Reading the interface of a minibinder against a HicB family antitoxin

The target, a type II toxin-antitoxin system HicB family antitoxin from Planctomycetota: MLAEAGRIASTYSYVVEPSEEAGGYFGRTLELPYVMGDGRTQEACIDSVREATICAIATMLERGESPPEGATSPRSEQVNIRLTAMERLRIDLEARRAGFRSVSDYIRTAALRGTD

The starting binder, 91 residues long: MNAVEALEALIKMMREVPSDFDRVKLMMQLRGYLGDFYPDPIRNGTDFGWLERLLRQINLHFGKFLREATEEARQEFISFLEKELAEVKAS

Backbone model:
Amino acid sequence: MLAEAGRIASTYSYVVEPSEEAGGYFGRTLELPYVMGDGRTQEACIDSVREATICAIATMLERGESPPEGATSPRSEQVNIRLTAMERLRIDLEARRAGFRSVSDYIRTAALRGTD
Amino acid sequence: MNAVEALEALIKMMREVPSDFDRVKLMMQLRGYLGDFYPDPIRNGTDFGWLERLLRQINLHFGKFLREATEEARQEFISFLEKELAEVKAS
Repeated sequence: MLAEAGRIASTYSYVVEPSEEAGGYFGRTLELPYVMGDGRTQEACIDSVREATICAIATMLERGESPPEGATSPRSEQVNIRLTAMERLRIDLEARRAGFRSVSDYIRTAALRGTD
Repeated sequence: MNAVEALEALIKMMREVPSDFDRVKLMMQLRGYLGDFYPDPIRNGTDFGWLERLLRQINLHFGKFLREATEEARQEFISFLEKELAEVKAS
């Protein structure tokens, strides 16, 4: 359980920021935004967040729930879609406006933002 | 789980924590409650400024308790939770 949670957590991304309120640094897990940690140093904060993430994943596994896919996980699956020329142009423009380097990255992000 | 239910669960958890608590067990319990409480941002997309601040404070208080493991830190966390619960019920 904890070993599997640790393996999954190793694919996750963590955000750390200076925080006077935390007495050093405050951290958060990108894939599980409610999972947070803190520490006096960046290293202590990352350790705190990672430990908290492992516990969150372990809880999900105990409940039979699927943890989210880590941001560093390989992208091995492919879906092909057909678009009209107008749809392709509009998506290209939106990806550029949103700052994405590729249409594929934009489409994936937008779709995952969408419905439950 | 709504905010009232989540805050009540956390208060109960912290009142019942034994002096020789298992760190991993307590962390898993907290993460379960917060996971059940936290809305799906993909589904909603709404600004949760208050919710984000509440979660941040919960995590800071919990982290302090885990590091210090003192009755004072436990009572400070409980007091914070009770204050937040009262404010939620009043709104």

The binder meets the site with two helices. Its helix 2, including M27, M28 and R31, lies against a target helix bearing A52, C55 and A56, and reaches the loop at target P33 and Y34. Its helix 3 crosses target strands bearing F26 and M36. Salt bridges join binder R23, D36, E52, R56 and R67 to target E51, R63, R28, E17 and D38, respectively.

All structures and binding effects here are computed estimates, not measurements. Each candidate is made from, and compared with, the best design so far, called the incumbent. Edits always name binder residues.

Binder L60, on helix 3, rests against target E21, A22, F26 and D38. Is L60V a predicted upgrade or downgrade for binding? A downgrade. Valine keeps A22 and F26 but loses E21 and D38, so it is probably too short to fill the space.

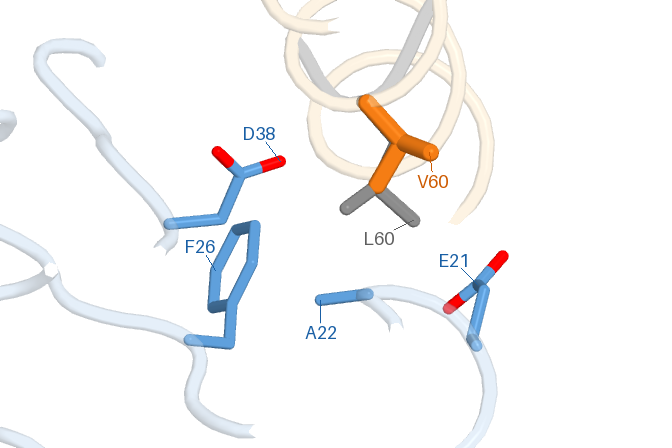
L60V beside target E21, A22, F26 and D38, with the old side chain gray, the new one orange and target residues blue. The close-ups each come from a single predicted structure, whose polar contacts are dashed; the discussion ignores those that don't recur across predictions.

Binder R56 forms a salt bridge with target E17 and leans on F26. Is R56W predicted to be a poorer binder than the incumbent? Yes, far poorer. Tryptophan touches target E21, F26 and M36, but the salt bridge is gone. A bulky ring seems a poor substitute for a flexible polar side chain among these charged neighbours.

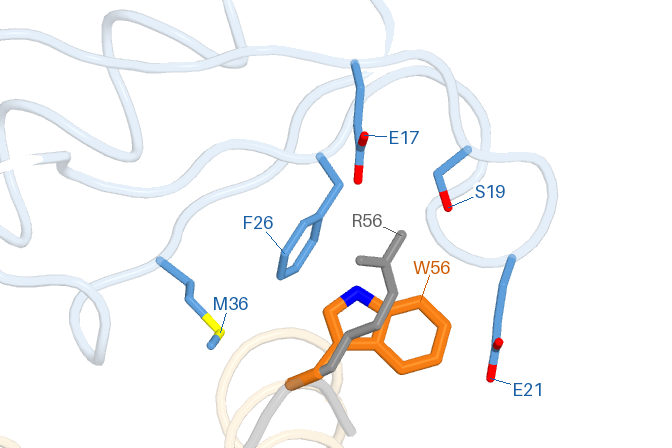
R56W with target E17, E21, F26 and M36.

Binder Q57 hydrogen-bonds to target E21. Which is expected to bind more tightly, Q57F or the incumbent? The incumbent, by a wide margin. The candidate cannot be placed reliably on the target, so its contacts are unknown. Phenylalanine may be too nonpolar to sit beside a carboxylate.

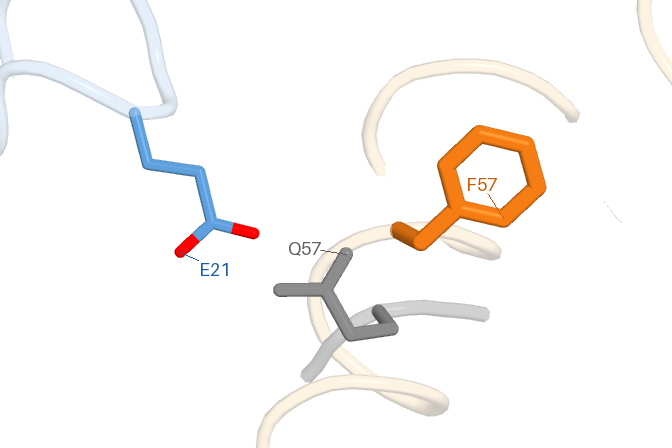
Q57F with target E21.

Binder R31, on helix 2, hydrogen-bonds to the backbone of target M36 and touches A56. Does R31D do anything to predicted binding? Not really. Aspartate stays against target A56 and hydrogen-bonds to its backbone instead. Since reversing the charge costs nothing overall, arginine's positive charge appears dispensable. The incumbent stays.

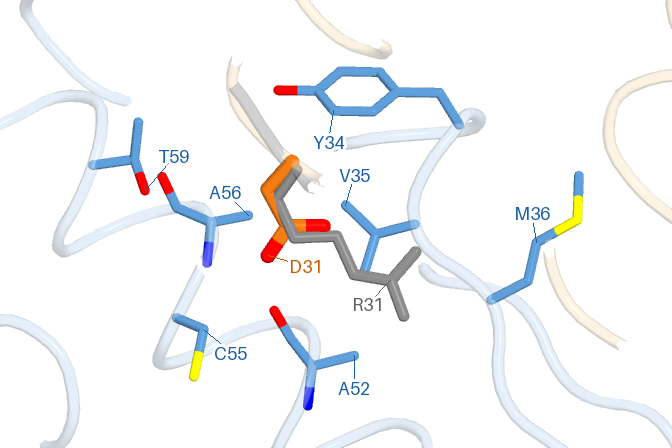
R31D with target V35, M36, C55 and A56.

Binder Y38 lies against target P33 and Y34. Does predicted binding go down after Y38H? No, it stays about level, and the edit is not kept. Histidine holds Y34 but loses P33, while binder R31 gives up its bond to target M36 and picks up C55. A smaller ring seems adequate at this loop.

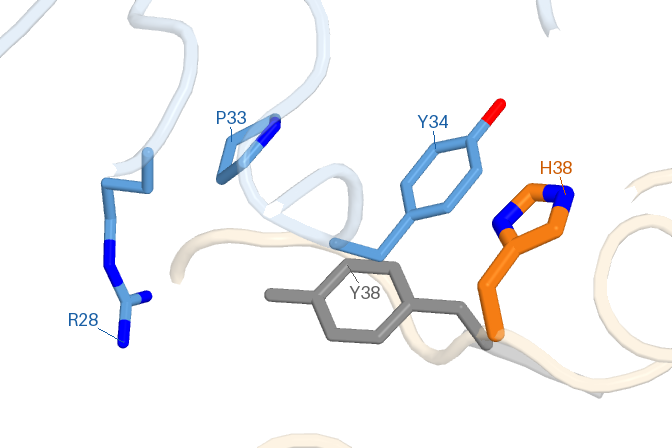
Y38H with target R28, P33 and Y34.

In the incumbent, D40 has no steady partner, R43 grazes target G114, L55 sits on target M36, and L60 lies by target F26. Is D40N/R43V/L55M/L60Q an upgrade or a downgrade in the prediction? A downgrade. Binder M55 retains target M36, but Q60 only brushes leucine's former partners, and the hydrogen bonds from binder R31 and Q57 disappear. Looser packing at 60 is a plausible cause, though the edits cannot be separated.

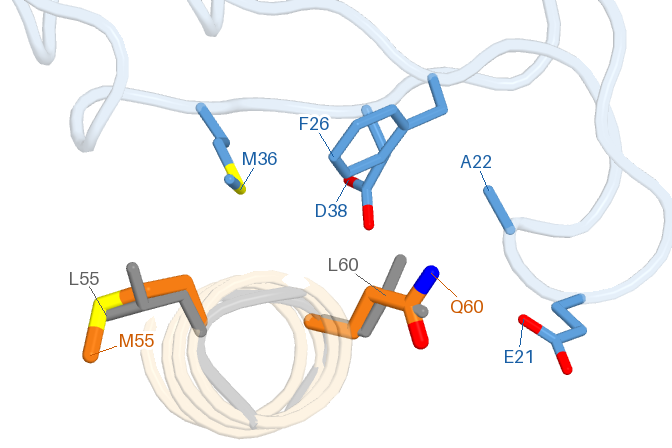
L60Q and L55M with target E21, A22, F26, M36 and D38.

Binder R43 makes only glancing contact with target G114. Is R43L modelled as a poorer binder than the incumbent? No, an equivalent one, and the incumbent remains. Leucine finds no lasting partner, which suggests that this position lies outside the working interface.

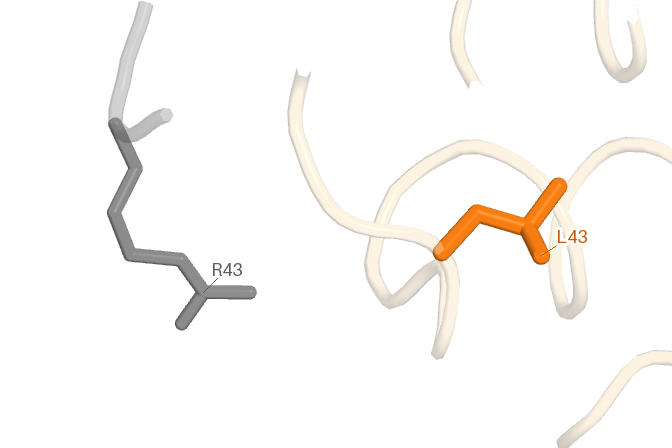
R43L, with the old binder laid onto the new pose and no target residue near enough to draw.

Binder L34 skims target Y34, Y38 meets target P33 and Y34, I42 has no regular partner, and L60 adjoins target F26. Which should bind more tightly in the model, L34M/Y38W/I42W/L60H or the incumbent? The incumbent, by far. Binder M34 and W38 lie on target Y34, and W42 reaches target R113, but P33 is lost and H60 merely grazes target D38. The added bulk apparently fails to make up for those losses.

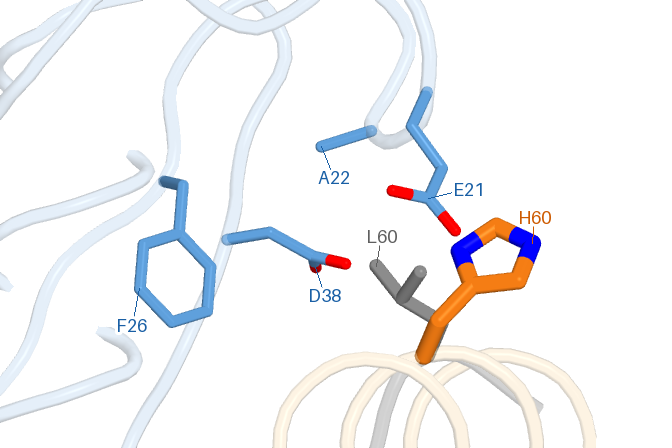
L60H with target E21, A22, F26 and D38.

Binder G35 and R43 lightly touch target Y34 and G114, while E52 and R56 pair with target R28 and E17. Does G35V/R43Y/E52K/R56E change predicted binding? Yes, it weakens it greatly. The binder shifts, both salt bridges vanish, and E56 lands near the like charge of target E21. The charge reversals are the likeliest cause, although V35, now against target R63, could contribute.

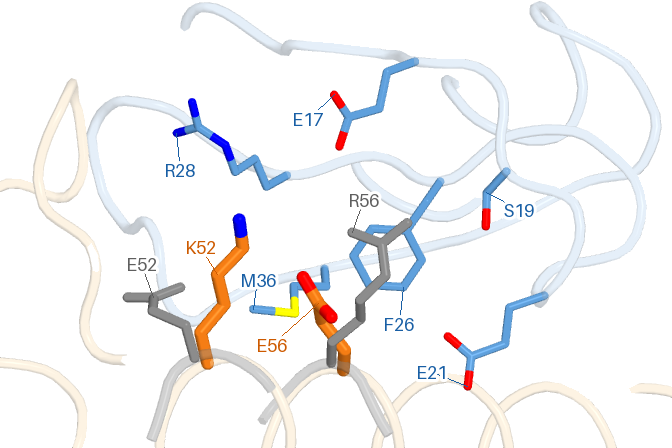
R56E and E52K with target E17, E21, F26, R28 and M36.

Binder Q57 still has its hydrogen bond to target E21. After Q57R, does computed binding fall? No, it holds about level, so the incumbent stays. Arginine only brushes E21, without forming a salt bridge. The original hydrogen bond therefore seems optional, and the trouble with phenylalanine more likely lies in its nonpolar ring.

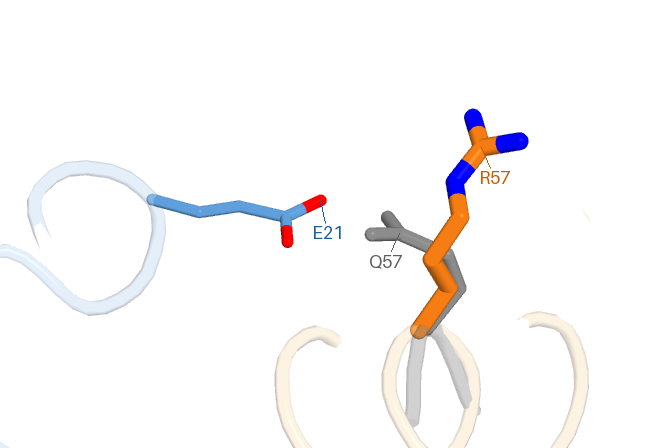
Q57R with target E21.

Binder L60 nestles among target E21, A22, F26 and D38. Is L60H on its own a predicted upgrade or downgrade? A downgrade. Histidine hydrogen-bonds to D38 but abandons the other partners, and binder R31 and Q57 lose their hydrogen bonds. One polar contact seems unable to replace leucine's fit. The drop is smaller than with L34M/Y38W/I42W/L60H, so the other edits there probably add harm.

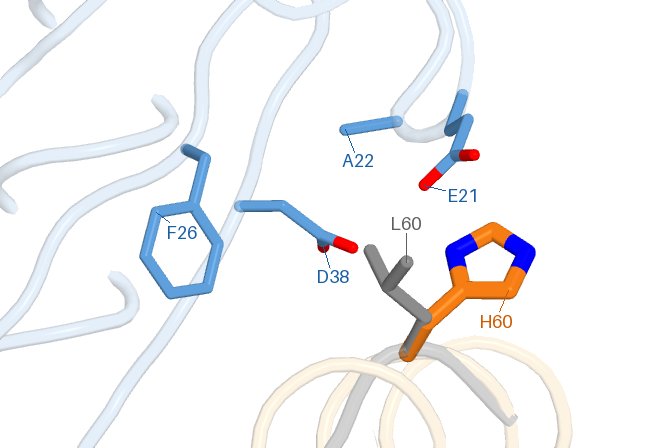
L60H with target E21, A22, F26 and D38.

Binder R31 reaches the backbone of target M36 and rests on A56. Is R31Q expected to be a poorer binder than the incumbent? No, a far better one, and it becomes the incumbent. Glutamine gives up the hydrogen bond and settles against target V35, C55 and A56. This largely nonpolar patch probably suits a neutral, medium-length side chain better than either charged arginine or short, charged aspartate.

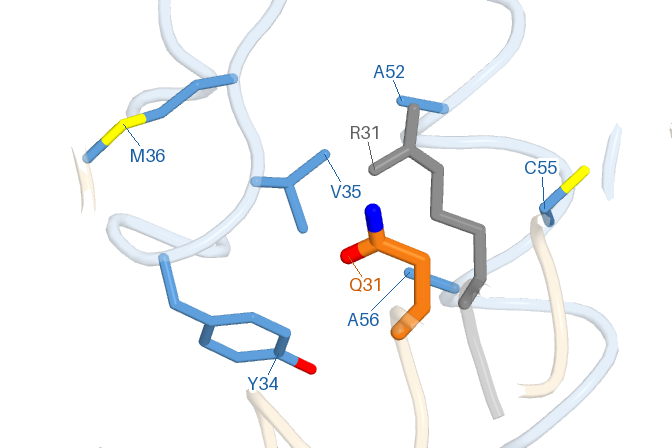
R31Q with target V35, M36, C55 and A56.

Binder L30, P41 and F48 have no steady target contacts, and Q57 bonds to target E21. Which is predicted to bind more tightly, L30F/P41A/F48P/Q57K or the incumbent? The candidate, so all four edits join Q31 in the new incumbent. Lysine only skims E21, and the other new residues still lack partners. Elsewhere, binder L34 closes on target Y34 and binder M28 leaves target E62. These contacts do not explain the gain, and no single edit can be credited.

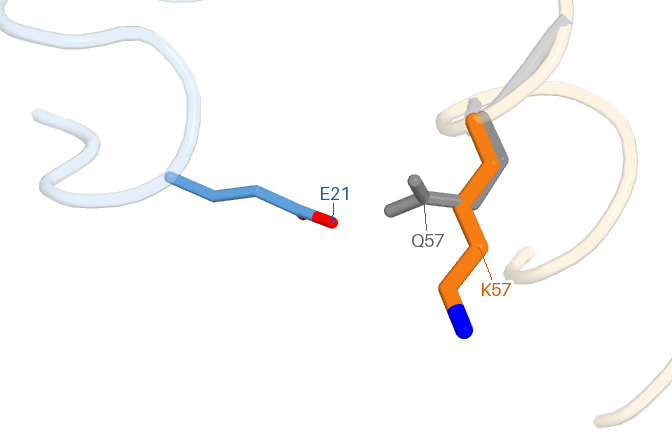
Q57K with target E21.

Binder Q31 sits against target V35, C55 and A56. Does the reversal Q31R affect modelled binding? Yes, it weakens it. Arginine regains the backbone bond to target M36 and touches A52, C55 and A56, but loses V35. This supports the inference that glutamine's neutral fit is worth more than that bond.

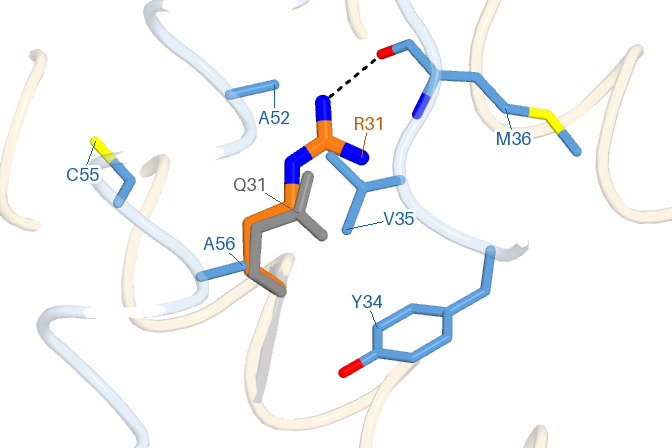
Q31R with target V35, M36, A52, C55 and A56.

Binder M28 touches target C55 and A58 and has a backbone hydrogen bond with T59. L55 covers target M36, R56 pairs with target E17 beside F26, and K57 grazes target E21. Does predicted binding go down after M28Q/L55Y/R56Q/K57A? Yes, sharply. No dependable bound arrangement emerges, so contacts cannot identify the cause. Disturbing nonpolar packing on both helices at once may be too much.

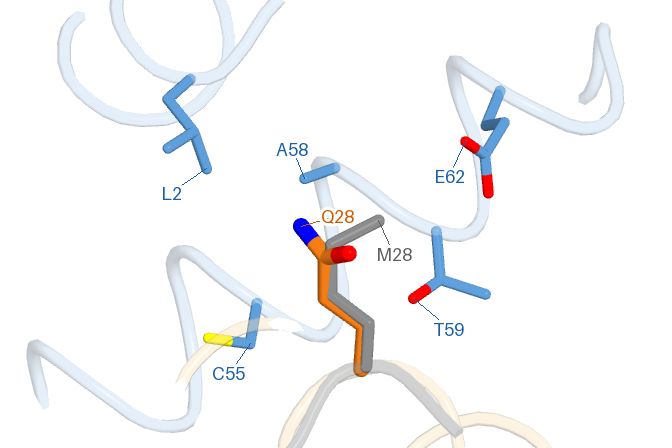
M28Q, with the candidate laid onto the incumbent's pose, beside target C55, A58, T59 and E62.

On helix 3, binder R56 engages target E17 and F26, N59 touches target M36, and K57 and G63 skim target E21 and D38. Is R56N/K57H/N59W/G63H a computed upgrade or downgrade? Neither; it is a sideways move and is not kept. Binder W59 spreads over target F26, M36, G37 and A52, and both it and H63 hydrogen-bond to target D38. Binder N56 bonds to target R28, and H57 to target E21. These gains may be offset by the lost salt bridges to target E17 and R28.

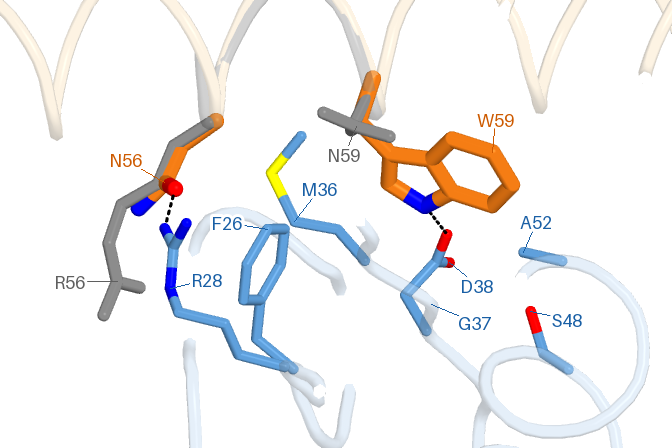
N59W and R56N with target F26, R28, M36, G37, D38 and A52.

Binder Q31 meets target V35, C55 and A56, and Y38 meets target P33 and Y34. R56 pairs with target E17, and L60 fits among target E21, A22, F26 and D38. Is Q31A/Y38H/R56I/L60F predicted to bind more poorly than the incumbent? Yes, much more poorly. Binder A31 keeps only target A56, H38 only target Y34, and F60 only target A22, while I56 cannot form the salt bridge. Y38H alone was neutral earlier, so suspicion falls on the other edits.

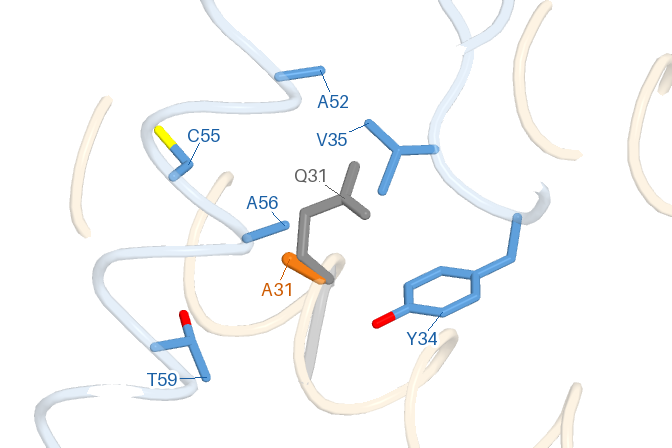
Q31A with target V35, C55, A56 and T59.

Binder R23 forms a salt bridge with target E51, and M27 lies along target E51, A52 and C55. Y38 rests on target P33 and Y34, and L60 by target A22 and F26. Which has the tighter predicted binding, R23Y/M27N/Y38I/L60W or the incumbent? The incumbent. Binder Y23 trades the salt bridge for a hydrogen bond, and N27, I38 and W60 retain only target C55, Y34 and A22, respectively. Thinner packing across both helices probably accounts for the decline.

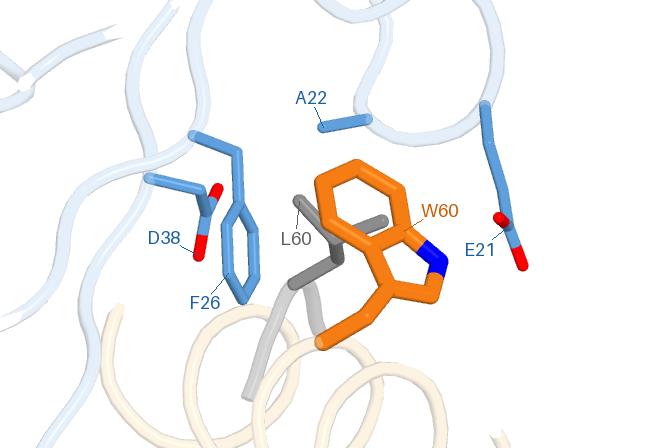
L60W with target E21, A22, F26 and D38.

The best design overall carries L30F/R31Q/P41A/F48P/Q57K. It is predicted to bind far better than the start, with a confidently modelled interface.

Its sequence: MNAVEALEALIKMMREVPSDFDRVKLMMQFQGYLGDFYPDAIRNGTDPGWLERLLRKINLHFGKFLREATEEARQEFISFLEKELAEVKAS

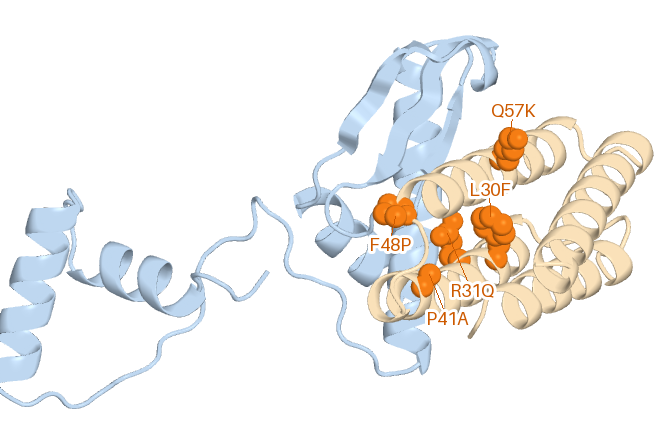
The final complex, with the target pale blue, the binder pale orange and side chains that differ from the start as orange spheres.

For this target, the predictions favor close packing bordered by complementary charges. The clearest preferences are glutamine at binder position 31, against target V35, C55 and A56, and leucine at 60, beside target A22 and F26. Every candidate that replaces L60 fares worse. Binder M27 and M28 on the target helix and L55 on target M36 supply further nonpolar contact, though none is tested alone.

Around this core, the best design keeps salt bridges from binder R23, D36, E52, R56 and R67. Those at 52 and 56 seem replaceable when other contacts compensate. Position 57 accepts several polar side chains, 38 tolerates a smaller ring, and 43 appears to matter little. The predictions argue against tryptophan at 56, phenylalanine at 57, combined charge reversals at 52 and 56, and trading a snug fit at 31 or 60 for a lone hydrogen bond.